The target was the bacterial ribonuclease VapC, and its binding site was a mostly helical surface with adjoining loops. The binder was a nanobody. All structures and binding effects described here came from computation, not measurement.

Target sequence: MILIDSDVLLDVALRQEPFFRESATFLLEAERSPEPACIAWHSVSNVYYVARRRDPDADARGFILSLLEWAAISPTSTESVRYAASLPMDDFEDALQVAAAEACGARHIVTRNLRDYERSPIRAIGPQEALGEAH

Starting nanobody: QVQLQESGGGLVQAGGSLRLSCAASGFSSSLPVMGWYRQAPGKEREFVAAITFTGSTKYADSVKGRFTISRDNAKNTVYLQMNSLKPEDTAVYYCAADFLFPSDDFAYWGQGTQVTVSS

Backbone model:
């Protein structure tokens, strides 16, 4: 189980260069992987809002529904938010991502912003590291 | 890797019909947005039609009412039914795919299939 951070999804949804190609390749390979993937509930709102703000005619719901063909929403609860609030992380939104990763049993958080997760109890890795093994 | 394979091109008389297909391989699901572009010799590549995962469609004004895009998500395939063909429709037709309908070029492209409409 892996948790996919909002930034990776936004790289793809917004075609955000130079990050788009790496993040898009990761998502396509994650779809085919036997390892299951989760997305935080609040990441769905962020993706929808930001995609619609860039292009009001974009099918942001279609993008979200296509992700849900293979990825699940993390089953977060009140206790997940309490857990996030207890974490030694400066950014609370990132702590909520860690709590989402905990709720779905993720072994890794896949993100471009590794430094934001330095104090996370769940290891963060980049999209490129998630795609392949570095020996 | 995403691979898009077009088929169904050929030679047809004006007023005739063709059906193009594009199969996506290497993935169990189709990309959220699939569509068709075309390029005539010496011209810029132009948008023809696109369809989203939820079935929403967009068409270029030059093909509205004559062309119909559809998709079969179970087969990871998009179709372009082209009716009432005109010599101006002569082009290489490219299948394209992306995660969202882009303002620019799509992220993934097929090799193209030739459509020739004789007068």
């Amino acid at each position: 189980m892996i948790l996919i951070d909002s930034d990776v999804l936004l790289d793809v949804a917004l075609r955000q260069e130079p990050f788009f190609r790496e993040s898009a390749t990761f998502l396509l390979e994650a779809e085919r992987s036997p390892e299951p993937a989760c997305i935080a509930w609040h990441s769905v709102s962020n993706v929808y809002y930001v995609a619609r703000r860039r292009d009001p005619d974009a099918d942001a719901r279609g993008f979200i529904l296509s992700l849900l063909e293979w990825a699940a929403i993390s089953p977060t609860s009140t206790e997940s938010v309490r857990y996030a609030a207890s974490l030694p992380m400066d950014d609370f939104e990132d702590a909520l991502q860690v709590a989402a990763a905990e709720a779905c049993g993720a072994r890794h958080i896949v993100t471009r912003n590794l430094r934001d997760y330095e104090r996370s109890p769940i290891r963060a890795i980049g999209p490129q590291e998630a795609l392949g093994e570095a020996h | 890797q995403v691979q898009l394979q077009e088929s169904g091109g050929g030679l047809v008389q004006a007023g005739g019909s063709l059906r193009l297909s594009c199969a996506a391989s290497g993935f169990s699901s189709s990309l959220p947005v699939m569509g068709w572009y075309r390029q005539a010799p010496g011209k810029e590549r132009e948008f023809v039609a696109a369809i989203t995962f939820t079935g929403s469609t967009k068409y270029a004004d030059s093909v509205k009412g004559r062309f119909t895009i559809s998709r079969d998500n179970a087969k990871n395939t998009v179709y372009l039914q082209m009716n009432s063909l005109k010599p101006e429709d002569t082009a290489v037709y490219y299948c394209a795919a992306d995660f969202l309908f882009p303002s620019d070029d799509f992220a993934y492209w097929g090799q193209g299939t030739q459509v020739t409409v004789s007068s």

Residues are numbered sequentially along each chain, not by an antibody scheme. On the target, hydrophobic Val12, Phe20, Ala24, Leu28 and Phe63 lay among charged residues, including Arg15, Glu31, Asp59 and Glu69. Each step made substitutions in the parent sequence, meaning the best nanobody so far.

## Step 1: CDR2 and CDR3 aromatics

Changing phenylalanine 53 to tyrosine, phenylalanine 99 to methionine, phenylalanine 101 to leucine and tyrosine 108 to glycine flagged a large predicted affinity loss. The parent's Phe99, in CDR3, had nestled against target Val12, Phe20, Ala24, Leu28 and Phe63. Methionine may have filled this patch poorly, but the variant could not be placed reliably, leaving the cause uncertain.

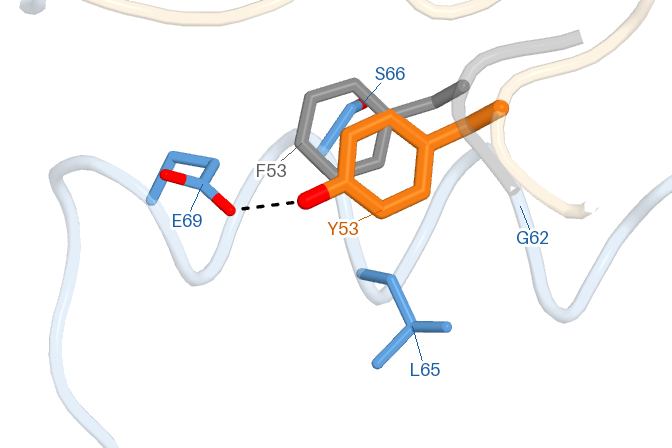
Phenylalanine 53 to tyrosine (old side chain gray, new orange) beside target Gly62, Leu65, Ser66 and Glu69 (blue). Each close-up shows one of several predicted models, with close polar atoms joined by dashes; a bond that most other predictions lack is treated as absent in the text.

## Step 2: Position 106

Substituting phenylalanine 106 to methionine improved predicted binding. Both CDR3 side chains only grazed target Arg15, so direct contacts did not explain the gain. Flexible methionine perhaps let the loop settle, since binder Asp98 and Phe101 gained packing against target Arg15 and Asp55, respectively. Met106 was carried forward.

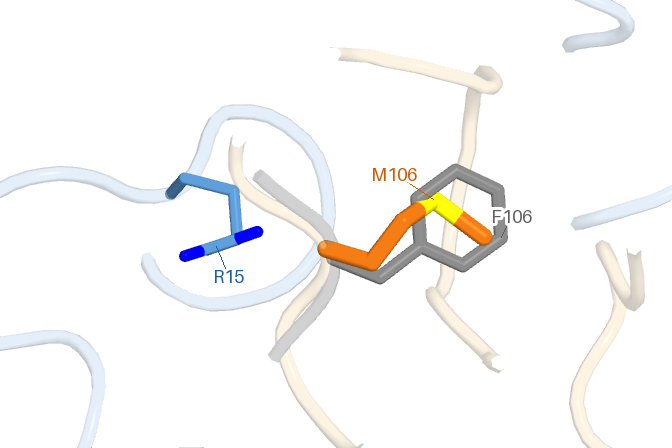
Phenylalanine 106 to methionine beside target Arg15.

## Step 3: Three rings and an aspartate

Judged against the parent sequence, phenylalanine 53 to leucine, phenylalanine 99 to isoleucine, phenylalanine 101 to aspartate and aspartate 105 to glycine conferred greatly diminished predicted binding. No dependable complex emerged. Binder Phe101 had rested on target Asp55, where aspartate might be repelled, and the smaller residue 99 may have sacrificed hydrophobic packing.

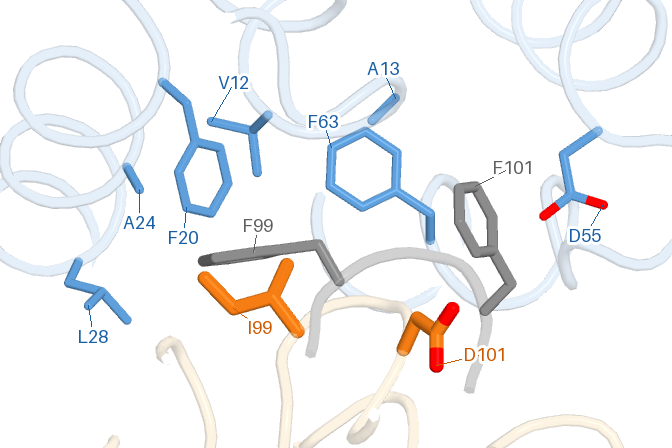
Phenylalanine 99 to isoleucine and phenylalanine 101 to aspartate, with target Phe20, Asp55 and Phe63.

## Step 4: Positions 53, 54 and 105

Phenylalanine 53 to lysine, threonine 54 to arginine and aspartate 105 to asparagine yielded a binder predicted to grip less firmly. In CDR2, Lys53 formed a salt bridge with target Glu69 but lost the ring's packing on Gly62 and Leu65. Binder Arg54 lay against target Leu65, giving up threonine's hydrogen bond to target Asp59. Binder Asn105 kept the backbone bond to target Arg15, suggesting that the cost lay in CDR2.

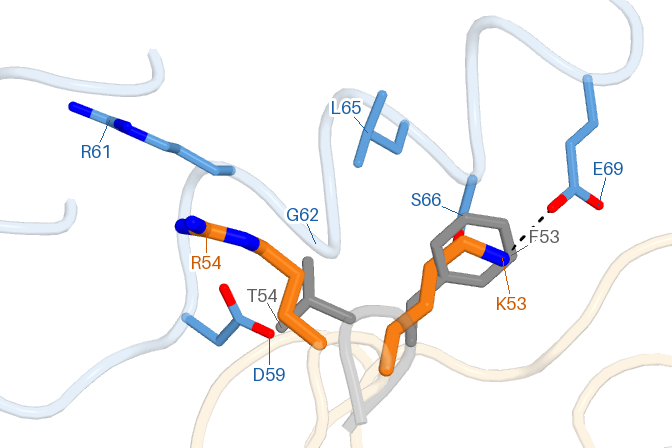
Phenylalanine 53 to lysine and threonine 54 to arginine, with target Asp59, Leu65 and Glu69.

## Step 5: CDR2 with position 101

With phenylalanine 53 to lysine, threonine 54 to arginine, serine 56 to isoleucine and phenylalanine 101 to leucine, the nanobody was expected to bind less tightly. Its Lys53 and Arg54 made salt bridges to target Glu69 and Asp59, its Ile56 reached that same aspartate, and its Leu101 preserved the earlier packing. Lost aromatic contact, or the approach of binder Arg54 to like-charged target Arg61, may have outweighed the additions.

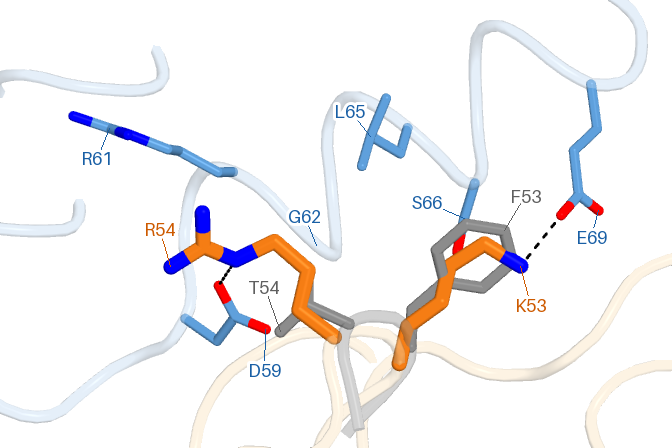
Phenylalanine 53 to lysine and threonine 54 to arginine, with target Asp59, Arg61 and Glu69.

## Step 6: All three CDRs

For serine 29 to aspartate, lysine 58 to valine, leucine 100 to phenylalanine and phenylalanine 101 to tyrosine, the prediction signalled a large affinity loss. The variant had no trustworthy placement. In CDR1, Ser29 had hydrogen-bonded to target Glu31, which could repel aspartate. Binder Leu100 had fitted against target Ala13, Ala51 and Ala58, where a ring might be crowded.

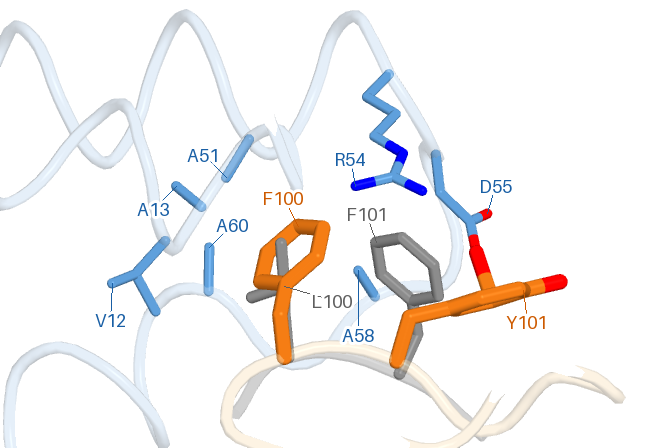
Leucine 100 to phenylalanine and phenylalanine 101 to tyrosine, with target Ala13, Ala51, Asp55 and Ala58.

## Step 7: Positions 53, 101 and 102

Together, phenylalanine 53 to lysine, phenylalanine 101 to leucine and proline 102 to arginine improved modelled binding. Whereas proline had made no lasting contact, binder Arg102 hydrogen-bonded to the backbone of target Val12 and Ala13, despite nearby target Arg15. The nanobody shifted, losing some CDR1 contacts, while its Lys53 paired with target Glu31 and its Leu101 bonded backbone to backbone with target Asp59.

Arginine's long reach and hydrogen-bond donors suit exposed backbone carbonyls, although its contribution was not isolated. All three substitutions entered the parent sequence.

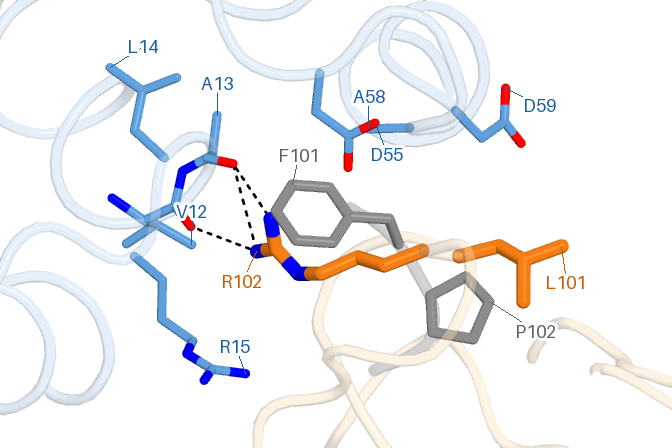
Phenylalanine 101 to leucine and proline 102 to arginine, with target Val12, Ala13, Arg15 and Asp59.

## Step 8: Along CDR3

Relative to the new parent sequence, leucine 100 to tyrosine, leucine 101 to tyrosine, methionine 106 to histidine and tyrosine 108 to aspartate diminished predicted binding. The new tyrosines added contacts, including a hydrogen bond to target Ala13, and binder His106 kept a backbone bond to target Arg15. However, binder Asp108 abandoned target Phe20 and binder Asp105 lost its backbone bond to target Arg15, which may have mattered more.

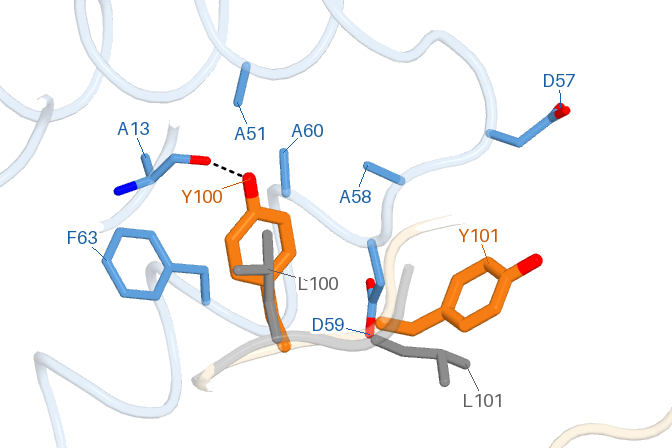
Leucine 100 to tyrosine and leucine 101 to tyrosine, with target Ala13, Asp59 and Phe63.

## Step 9: Side-chain size in CDR3

Phenylalanine 99 to glycine, leucine 100 to tyrosine, serine 103 to glutamate and tyrosine 108 to phenylalanine produced a much weaker predicted grip. The binding geometry was unresolved. Glycine presumably left the target's hydrophobic patch uncovered, and glutamate may have been unwelcome near target Asp57, which serine had brushed.

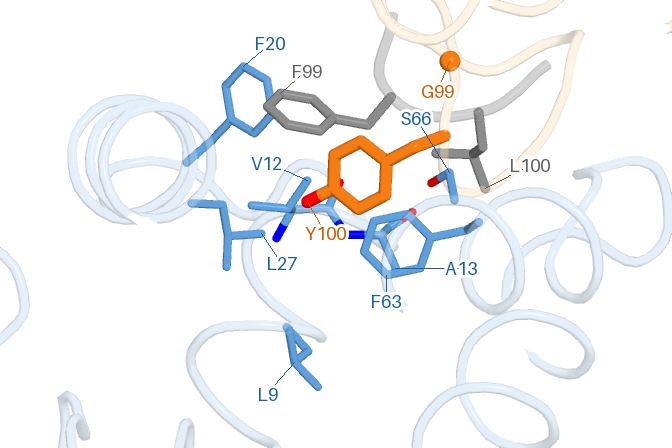
Leucine 100 to tyrosine and phenylalanine 99 to glycine, overlaid on the parent's pose, with target Val12, Phe20 and Phe63.

## Step 10: Positions 54, 99 and 102

With threonine 54 to tyrosine, phenylalanine 99 to leucine and arginine 102 to valine, the nanobody was expected to bind far less tightly. It found no convincing orientation. Valine could not reproduce arginine's side-chain hydrogen bonds, and leucine, though hydrophobic, may have been too small to replace the ring.

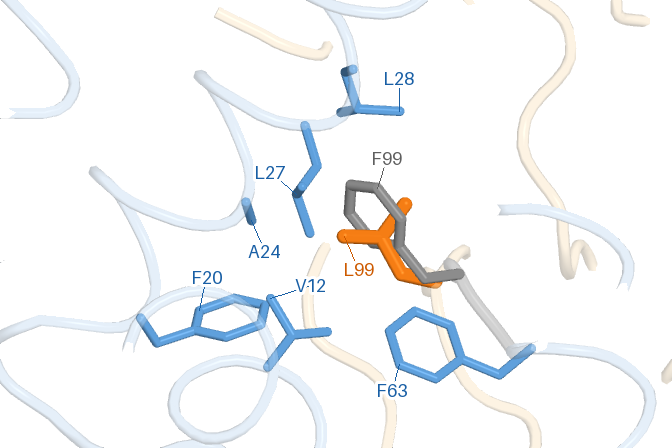
Phenylalanine 99 to leucine among target Val12, Phe20, Ala24, Leu28 and Phe63.

## Step 11: Position 53 and mid-CDR3

Lysine 53 to serine, leucine 101 to phenylalanine, arginine 102 to glycine and serine 103 to phenylalanine flagged a large loss of computed affinity. The salt bridge to target Glu31 disappeared, as did hydrogen bonds to the target backbone at Val12, Ala13 and Asp59. Binder Phe101 leaned on that aspartate and binder Phe103 found no stable partner, so added bulk apparently could not replace the polar contacts.

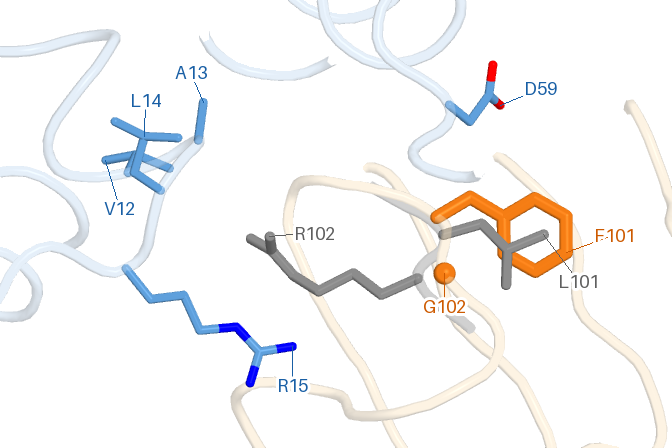
Arginine 102 to glycine and leucine 101 to phenylalanine, with target Val12, Ala13 and Asp59.

## Step 12: Position 32

Changing proline 32 to asparagine weakened predicted binding. This CDR1 proline had only skimmed target Ser66, whereas asparagine hydrogen-bonded to target Asp59 and packed against Gly62. The nanobody shifted, and target Glu31 gained hydrogen bonds from binder Ser28 and Ser29 but lost its salt bridge to binder Lys53, apparently an unfavorable exchange here.

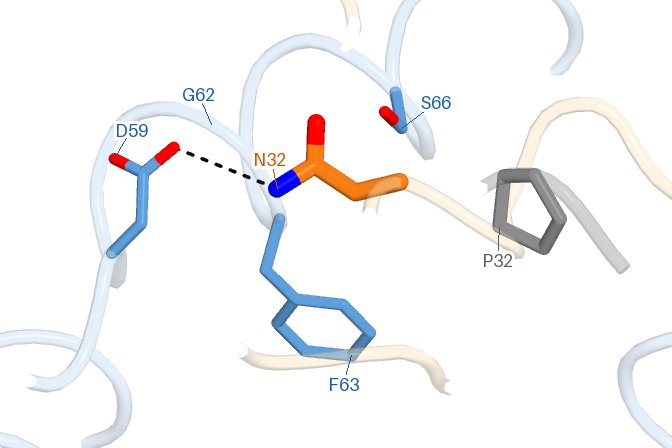
Proline 32 to asparagine beside target Asp59, Gly62, Phe63 and Ser66.

## Step 13: CDR1 with CDR2

Judged against the parent sequence, proline 32 to asparagine, valine 33 to alanine, threonine 54 to arginine and serine 56 to isoleucine conferred improved predicted binding. The nanobody shifted, with the same exchange at target Glu31. Now, however, three previously little-engaged binder positions converged on target Asp59: Asn32 with a hydrogen bond, Arg54 with a salt bridge and Ile56 with packing. Binder Ala33, like valine, made no persistent contact.

Asn32 had fared worse alone, as had Arg54 and Ile56 within step 5, suggesting that their value depended on context. All four substitutions were kept.

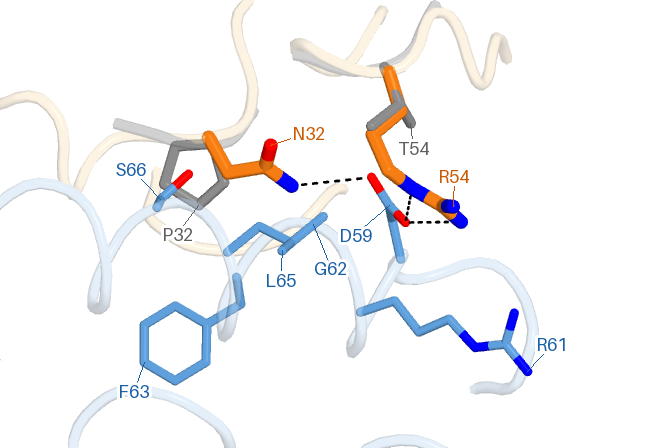
Threonine 54 to arginine and proline 32 to asparagine, with the old binder overlaid on the new pose, near target Asp59, Arg61 and Gly62.

## Step 14: Position 54 and the CDR3 base

Arginine 54 to lysine, aspartate 105 to tyrosine, alanine 107 to asparagine and tyrosine 108 to aspartate yielded a binder predicted to hold less firmly. Its Lys54 kept the positive charge but not the salt bridge to target Asp59, perhaps for lack of arginine's reach. CDR3 also lost its salt bridge to target Arg15 and packing against target Phe20 and Leu28.

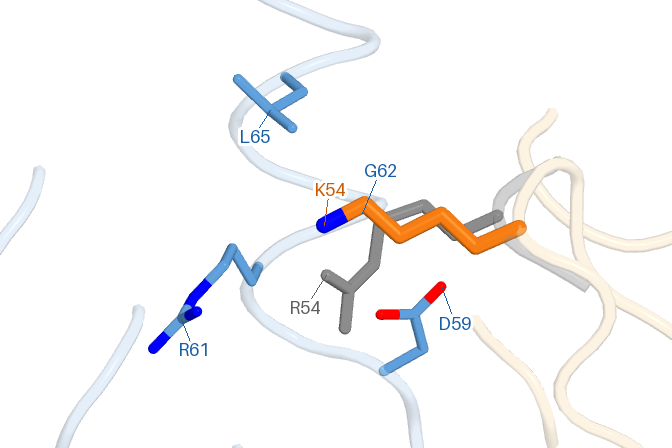
Arginine 54 to lysine beside target Asp59, Arg61, Gly62 and Leu65.

## Step 15: Position 30

With serine 30 to lysine, the nanobody was expected to bind less tightly. Lysine formed a salt bridge with target Glu31 but replaced serine's hydrogen bond to target Trp70 with packing. Neighboring binder Ser29 lost backbone bonds to target Glu31 and Ser66, suggesting that the longer side chain unseated CDR1.

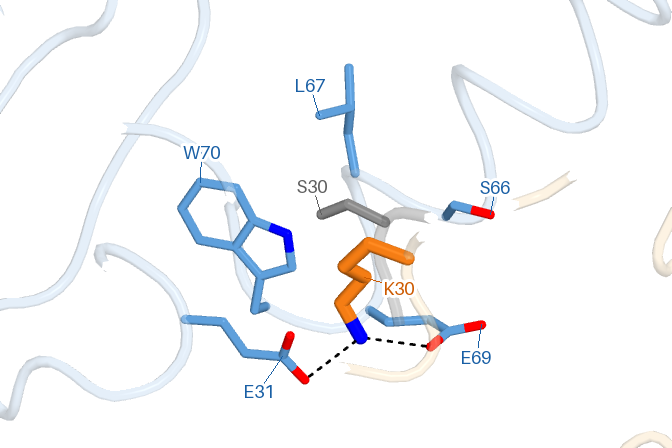
Serine 30 to lysine beside target Glu31, Ser66 and Trp70.

## Step 16: Positions 26, 30, 54 and 101

For glycine 26 to glutamine, serine 30 to lysine, arginine 54 to threonine and leucine 101 to tryptophan, the prediction flagged a large affinity loss. Binder Gln26 lost glycine's backbone bond to target Arg32, and the Lys30 salt bridge again came with fewer CDR1 hydrogen bonds. Binder Thr54 scarcely reached target Asp59, while binder Trp101 left target Ala58 for Asp57. The damage probably spanned all three loops.

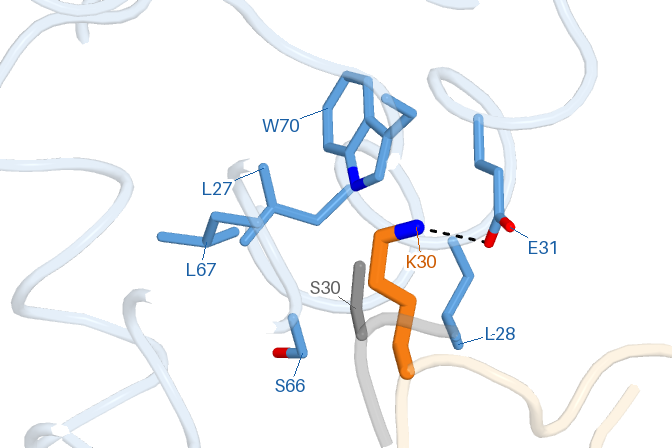
Serine 30 to lysine beside target Leu28, Glu31 and Trp70.

## What the predictions favored

The best design came from step 13 and retained the substitutions of steps 2 and 7. Its predicted binding was far better than that of the starting nanobody, although the modelled interface carried only moderate confidence.

Final nanobody: QVQLQESGGGLVQAGGSLRLSCAASGFSSSLNAMGWYRQAPGKEREFVAAITKRGITKYADSVKGRFTISRDNAKNTVYLQMNSLKPEDTAVYYCAADFLLRSDDMAYWGQGTQVTVSS

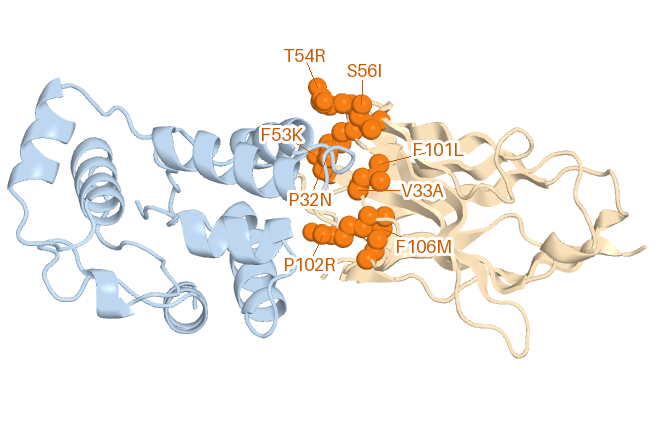
The final complex, with the target pale blue, the binder pale orange and the substituted side chains as orange spheres.

The predictions favored an aromatic anchor, binder Phe99, on the target's hydrophobic patch, supported by aliphatic Leu100 and Leu101. Elsewhere in CDR3, they favored Arg102 donating hydrogen bonds to the target backbone, Asp98 and Asp105 pairing with target Arg15, methionine over phenylalanine at 106, and Ala107 and Tyr108 packing on target Phe20 and Leu28. Target Asp59 was best met by binder Asn32, Thr52, Arg54 and Ile56 together, with binder Lys53 facing target Glu69. Small CDR1 residues, Gly26 and serines 28 to 30, suited hydrogen bonding around target Glu31, Arg32 and Trp70.

The predictions disfavored lysine at binder position 30 and asparagine introduced alone at 32. Every variant replacing binder Phe99, Leu100, Arg102, Asp105 or Tyr108 also fared worse, although none of those substitutions was tested singly. A new salt bridge did not reliably repay the packing or hydrogen bonds it displaced.